Scientist: The target is the Xre domain antitoxin component of a Flavobacteriales toxin-antitoxin system, possibly just one domain of the protein.

Its sequence is: MKVSKIIIEKILNDNEFSIELAKRLGNQQQSVLGLARRNSRNLTLWEAVMFYKEKGFTEEQIFEKNTNTILQEDPNQLKFEFTEELQ

The starting minibinder, 79 residues long, is: SNRAAERLFKLLVEAAERGEITEELIESLLTDEMVEQFEDADELGNTLDAAAQSVGPAASEIIFKAIDRIIENFRRKRQ

A model of the two together, with the target as the first chain:
């Protein structure tokens, strides 16, 4: 599950957005910019998704169009189950 | 649980403490044997990000600058 291009471009082009996201995740801004450049699944952590919603993005705007899953409860636990089931 | 991430993290932090971090050193640690032990690009990227955020600013900058190329190479090899 990946975020949309809308979110990627917002992170890369809006300095305040990426700084605030980094604070929310407990990361440096440089790390968050790297996550965006690499399109990391870490951008779909529930804390990040809540931040995007607080900034006014809808779930339809947040997630890549081809995903069936919009939100996950516990990334570590759900991630294992998700991987095993979707083969 | 697999120890490759812990080994790579420790090697990077220790090298940074000795002032030895360069792009060349980072690439030398990422042998095919080491890389094969990572599940995917996100696991490798998370390890490199964690190391970069755990070391002094000079080493941190070098690691951050190297990550994107390392991940690109990882993805290319896995195709």
């Amino acid at each position: 599950m990946k975020v949309s291009k809308i979110i990627i471009e917002k992170i890369l082009n809006d300095n305040e957005f990426s700084i605030e996201l980094a604070k929310r995740l407990g990361n440096q801004q440089q790390s968050v910019l790297g996550l965006a450049r690499r399109n990391s699944r870490n951008l779909t952590l529930w804390e990040a998704v809540m931040f995007y919603k607080e900034k006014g993005f809808t779930e339809e705007q947040i997630f890549e169009k081809n995903t069936n899953t919009i939100l996950q409860e516990d990334p570590n636990q759900l991630k294992f189950e998700f991987t095993e089931e979707l083969q | 649980s697999n120890r490759a991430a812990e080994r790579l993290f420790k090697l990077l932090v220790e090298a940074a403490e000795r002032g030895e971090i360069t792009e060349e050193l980072i690439e030398s640690l990422l042998t095919d044997e080491m890389v094969e032990q990572f599940e995917d690009a996100d696991e490798l990227g998370n390890t490199l990000d964690a190391a970069a955020q755990s070391v002094g600013p000079a080493a941190s900058e070098i690691i951050f600058k190297a990550i994107d190329r390392i991940i690109e190479n990882f993805r290319r090899k896995r195709q």

What is the site like?

Colleague: It combines a basic patch of target Arg37, Arg38 and Arg41 with hydrophobic Leu35 and Leu45 and polar residues such as Asn27, Gln28 and Ser31. The binder faces it mainly with helices 4 and 5. Every structure and binding outcome here comes from computation rather than experiment.

Scientist: Binder Asp49, in helix 4, forms a salt bridge with target Arg38. Suppose someone swaps in p.Asp49Thr. Is that an upgrade for binding?

Colleague: No, a large predicted downgrade, with no reliable bound arrangement. Losing the charge that pairs with Arg38 is a plausible cause.

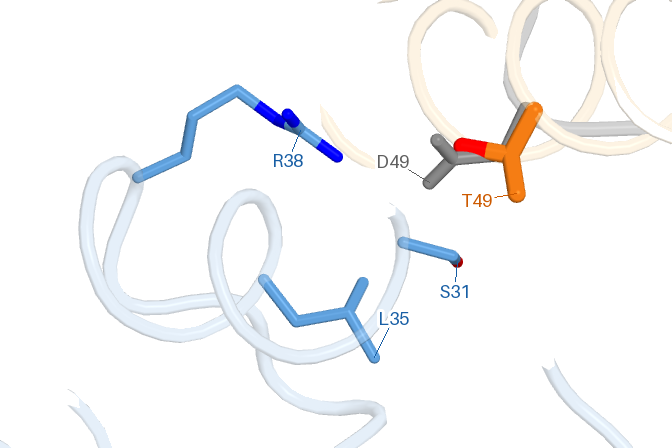
The p.Asp49Thr mutation is overlaid on the earlier pose, old side chain gray and new orange, with target Ser31, Leu35 and Arg38 in blue. The close-ups each come from a single predicted structure, whose polar contacts are dashed; the text counts only contacts that most of the models share.

Scientist: Binder Asn46, in helix 4, hydrogen-bonds to target Asn42. Briefly: p.Asn46Trp and binding?

Colleague: It greatly improves predicted binding, and this becomes the running best. Trp46 rests against target Leu35, Asn42 and Leu45, probably burying hydrophobic surface that asparagine cannot cover. The binder also shifts, and its Glu39 gains a salt bridge to target Arg41.

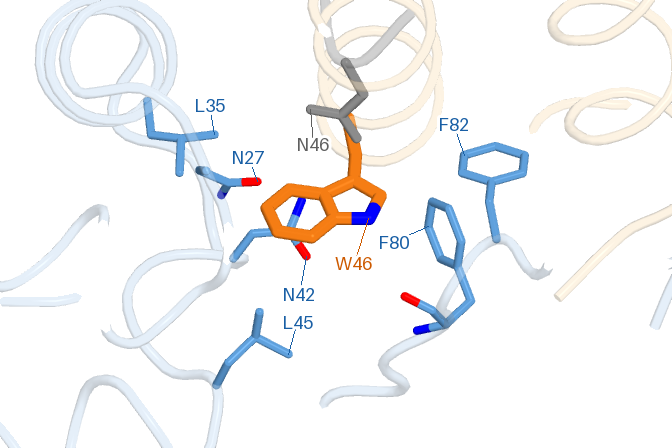
The p.Asn46Trp mutation appears with target Leu35, Asn42 and Leu45.

Scientist: Binder Glu6, in helix 1, lies against target Phe82, which Thr47 in helix 4 only grazes. Is binding worse or better with p.Glu6Leu and p.Thr47Ile?

Colleague: Far worse, as modelled. Neither new residue keeps a steady target contact, and hydrogen bonds to target Asn27, Ser31 and the Arg38 backbone vanish elsewhere. The damage may be indirect, and neither mutation can be singled out.

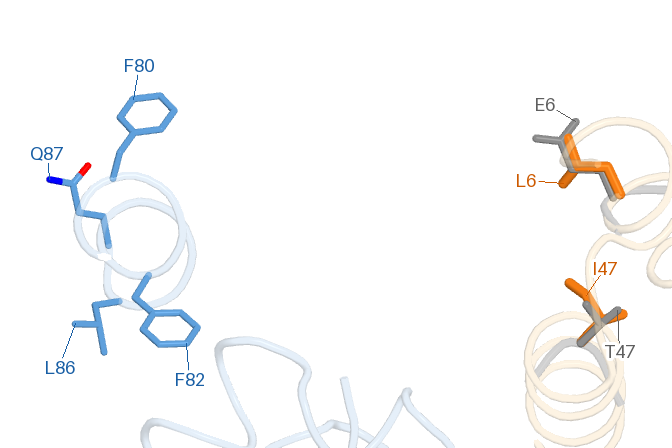
Mutations p.Glu6Leu and p.Thr47Ile appear with target Phe80 and Phe82.

Scientist: In helix 4, binder Gly45 brushes target Arg38, while Asp49 pairs with that arginine and hydrogen-bonds to target Ser31. Could you check whether p.Gly45Asp with p.Asp49Met makes a stronger partner than the running best?

Colleague: Yes, a stronger predicted partner, so both carry forward alongside Trp46. In a shifted pose, Asp45 takes over the Arg38 salt bridge and Met49 nestles against target Ser31 and Leu35, though Trp46 leaves Leu35 and the Glu39 bridge goes. Relocating the charge seems to free position 49 for packing, but the credit belongs to the pair.

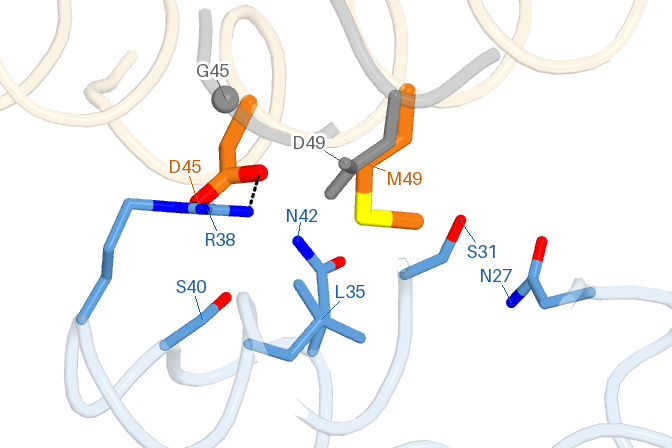
Mutations p.Gly45Asp and p.Asp49Met appear with target Ser31, Leu35 and Arg38.

Scientist: Binder Asp45 now pairs with target Arg38, while the binder's terminal Gln79 has no lasting contact. What would you expect p.Asp45Gly with p.Gln79His to do to binding?

Colleague: Probably weaken it greatly. No dependable pose emerges. The likelier culprit is losing Asp45, since Met49 cannot supply a replacement charge, though the two mutations are not separated.

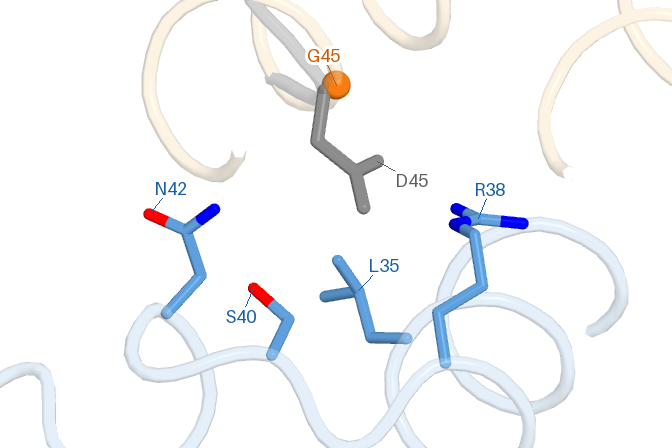
The p.Asp45Gly mutation is overlaid on the earlier pose, with target Leu35 and Arg38.

Scientist: Binder Gln53, in helix 4, hydrogen-bonds to target Asn27, Ser31 and the Gln28 backbone, and packs against Asn27 and Gln28. Does p.Gln53Asn gain or lose affinity compared with the running best?

Colleague: It loses much predicted affinity. Asn53 still hydrogen-bonds to all three residues, but the packing is gone. Being one methylene shorter apparently spoils the fit.

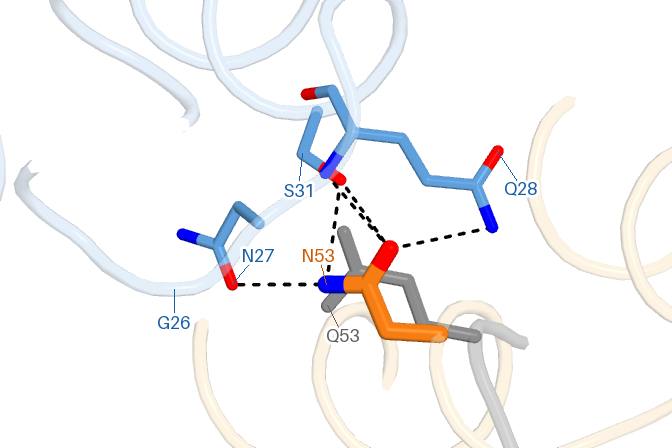
The p.Gln53Asn mutation appears with target Asn27, Gln28 and Ser31.

Scientist: Binder Trp46 sits against target Asn27, Asn42 and Leu45, and Met49 against target Ser31 and Leu35. Would swapping in p.Trp46Asp and p.Met49Asp be an upgrade?

Colleague: No, a predicted downgrade. Asp46 hydrogen-bonds to Asn42 and Asp49 to Ser31, but neither contacts the leucines. These polar bonds may only partly repay the lost hydrophobic packing.

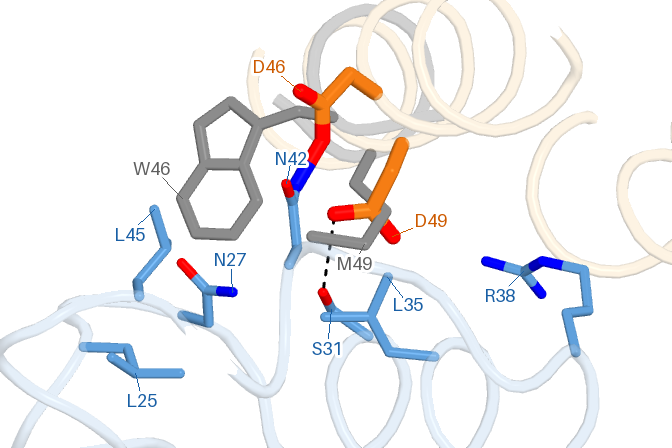
Mutations p.Trp46Asp and p.Met49Asp appear with target Ser31, Leu35, Asn42 and Leu45.

Scientist: Binder Asp42, in helix 4, salt-bridges target Arg41 and hydrogen-bonds along Ser40 to Asn42. Binder Arg75, in helix 5, bonds to the target's Arg38 backbone but lies near its like-charged Lys2. Briefly: p.Asp42Leu plus p.Arg75Leu, and binding?

Colleague: They severely impair predicted binding, leaving no trustworthy pose. Any relief of repulsion is presumably outweighed by losing polar bonds that leucine side chains cannot make.

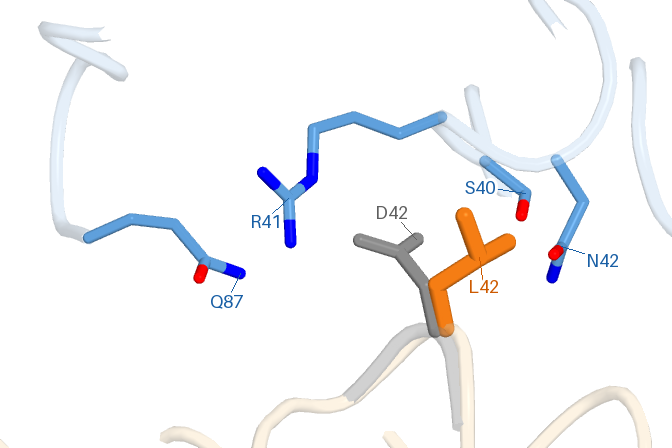
The p.Asp42Leu mutation is overlaid on the earlier pose, with target Ser40, Arg41 and Asn42.

Scientist: Binder Ala41, in helix 4, has no consistent target contact. Is binding worse or better with p.Ala41His?

Colleague: Much worse, in the prediction. His41 has no consistent contact either, so the contacts do not explain this result.

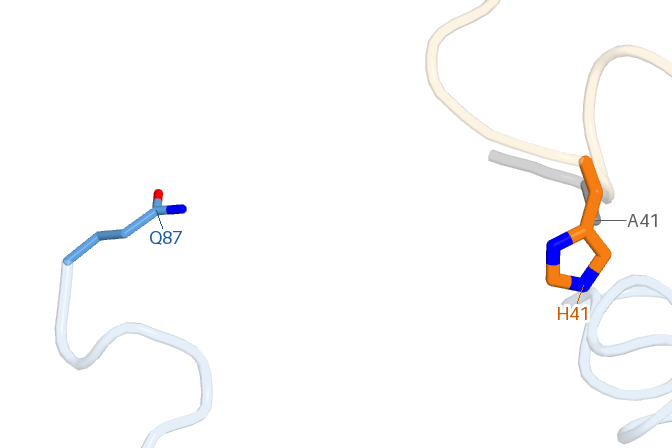
The p.Ala41His mutation appears with target Gln87.

Scientist: Binder Asp45 and, from helix 5, Ile71 both lean on target Arg38. Could you check whether p.Asp45Trp with p.Ile71Trp gives the target a stronger partner?

Colleague: No, a far weaker one is predicted, and its placement is uncertain. The pair removes a salt-bridging charge, and two bulky rings may also crowd the arginine.

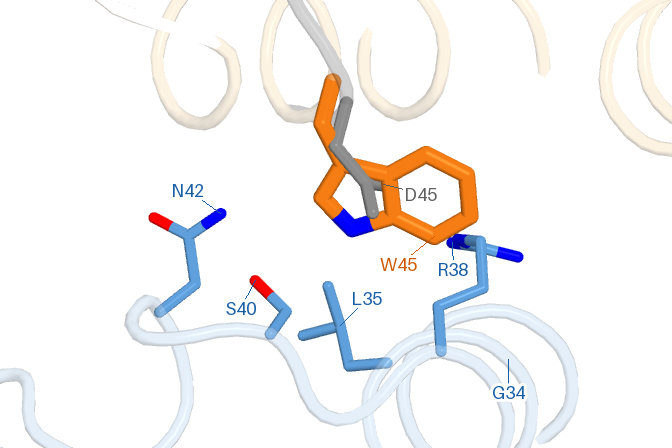
The p.Asp45Trp mutation is overlaid on the earlier pose, with target Leu35 and Arg38.

Scientist: Binder Trp46 covers target Asn27, Asn42 and Leu45. What would you expect p.Trp46Val to do to binding, if anything?

Colleague: Probably weaken it sharply. Val46 merely grazes Asn42, suggesting that hydrophobic character is of little use here without enough reach.

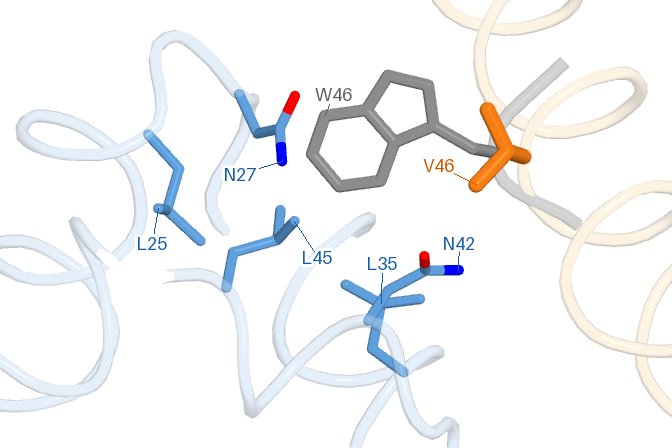
The p.Trp46Val mutation appears with target Asn27, Asn42 and Leu45.

Scientist: Binder Gln53 bonds with target Asn27, Gln28 and Ser31. Explain whether p.Gln53Thr gains or loses affinity.

Colleague: It loses a great deal of computed affinity. Thr53 only skims Asn27 and Ser31, its hydroxyl probably held too close to the helix to replace glutamine's amide.

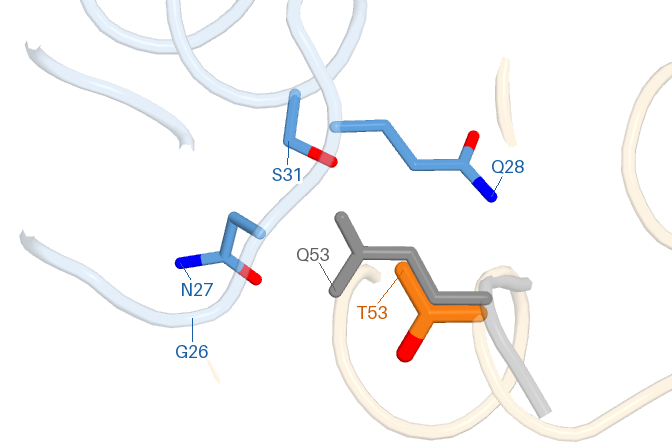
The p.Gln53Thr mutation appears with target Asn27, Gln28 and Ser31.

Scientist: Binder Asp42 engages target Ser40 through Asn42, and Phe64, in helix 5, rests on target Gln30 and Ser31. Suppose someone introduces p.Asp42Ala and p.Phe64Tyr. Is that an upgrade?

Colleague: No, a steep predicted downgrade, without a convincing pose. Alanine cannot sustain the aspartate's polar network, which may be explanation enough, but tyrosine's added hydroxyl could contribute too.

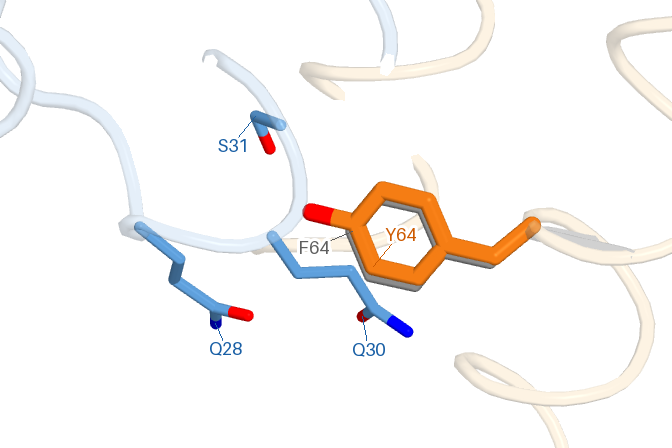
The p.Phe64Tyr mutation is overlaid on the earlier pose, with target Gln28, Gln30 and Ser31.

Scientist: Binder Asp68, in helix 5, forms salt bridges with target Arg37 and Arg38. Briefly: p.Asp68Asn and binding?

Colleague: It badly impairs modelled binding. Asn68 touches Arg38 and hydrogen-bonds to it, but both salt bridges disappear. With size nearly unchanged, the charge is probably what matters.

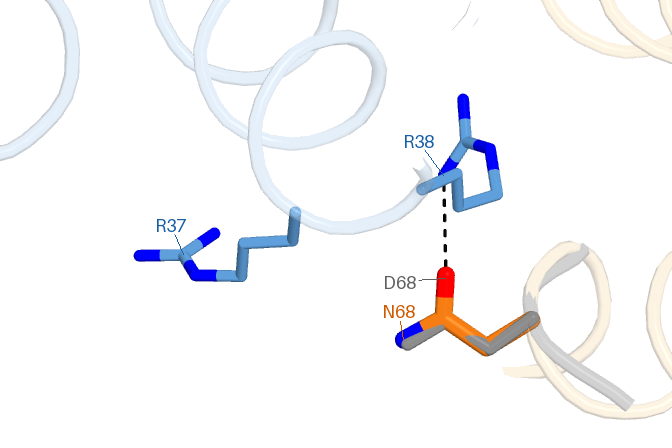
The p.Asp68Asn mutation appears with target Arg37 and Arg38.

Scientist: Take binder Gln53 again, with its hydrogen bonds to target Asn27, Gln28 and Ser31. Is binding worse or better with p.Gln53Ile?

Colleague: Far worse, by prediction, and no clear pose results. A branched hydrocarbon cannot make those bonds, so it likely suits this polar patch poorly.

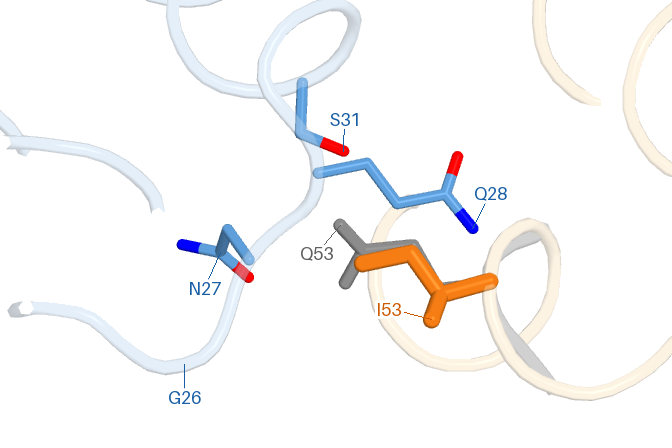
The p.Gln53Ile mutation is overlaid on the earlier pose, with target Asn27, Gln28 and Ser31.

Scientist: Binder Asp45 pairs with target Arg38, and neighbouring Trp46 contacts target Asn27, Asn42 and Leu45. Could you check whether p.Asp45Gln with p.Trp46His makes a stronger partner?

Colleague: No, a much weaker predicted partner that cannot be placed reliably. The missing charge and the smaller, more polar ring could each be responsible.

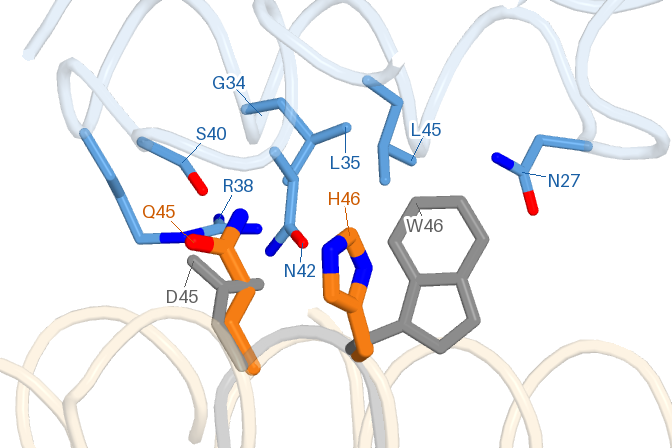
Mutations p.Asp45Gln and p.Trp46His are overlaid on the earlier pose, with target Arg38, Asn42 and Leu45.

Scientist: Binder Met49 lies against target Ser31 and Leu35. What would you expect p.Met49Ser to do to binding strength?

Colleague: Probably reduce it greatly. Ser49 makes only glancing contact with target Ser31 and Arg38, and binder Gln53 loses its bond to Ser31. Serine seems too small to fill methionine's space.

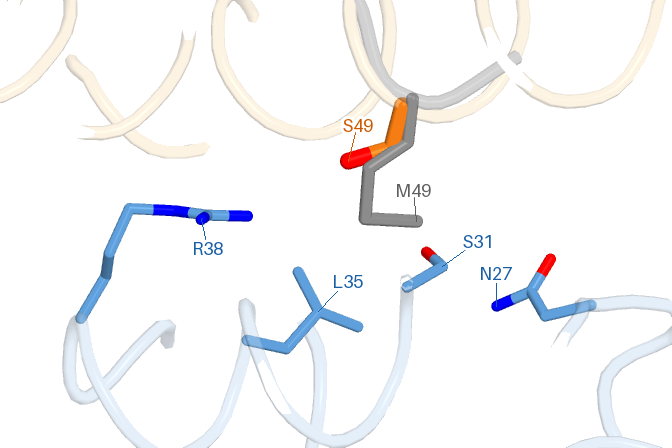
The p.Met49Ser mutation appears with target Ser31, Leu35 and Arg38.

Scientist: Which design is best overall?

Colleague: The one carrying p.Gly45Asp, p.Asn46Trp and p.Asp49Met. It is predicted to bind far better than the start, with a confidently modelled interface.

Its sequence is: SNRAAERLFKLLVEAAERGEITEELIESLLTDEMVEQFEDADELDWTLMAAAQSVGPAASEIIFKAIDRIIENFRRKRQ

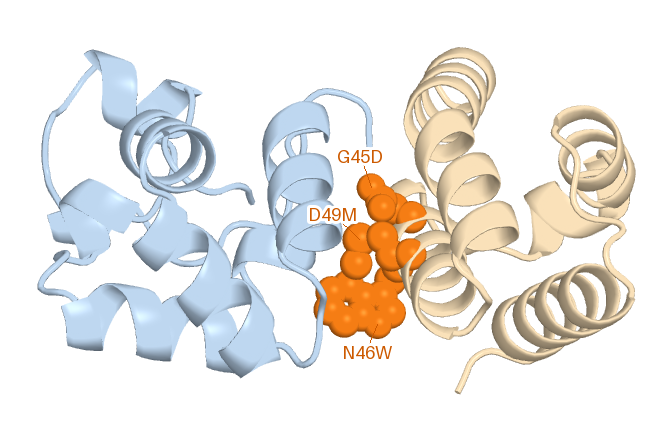
The final complex shows the target in pale blue, the binder in pale orange and the changed side chains as orange spheres.

Scientist: So what does this target want from a binder?

Colleague: The predictions favor acidic side chains facing its arginines: binder Asp68 for target Arg37 and Arg38, Asp45 for Arg38, and Asp40 and Asp42 for Arg41. The case for Asp68 is cleanest, since positions 42 and 45 change only in paired mutations and Asp40 is never varied.

They also favor a large aromatic at binder position 46, reaching target Leu45, and a long hydrophobic side chain at 49, reaching target Leu35, with Asp45 supplying the nearby charge. Position 53 does best with glutamine, apparently for both its length and its amide. Binder Phe64, Ile67 and Ile71 add packing from helix 5, though their individual worth is untested.

The predictions argue against neutralizing the acids at 42, 45 and 68, shortening the side chains at 46, 49 and 53, or assuming that a residue without steady target contact, such as binder Ala41, is free to change.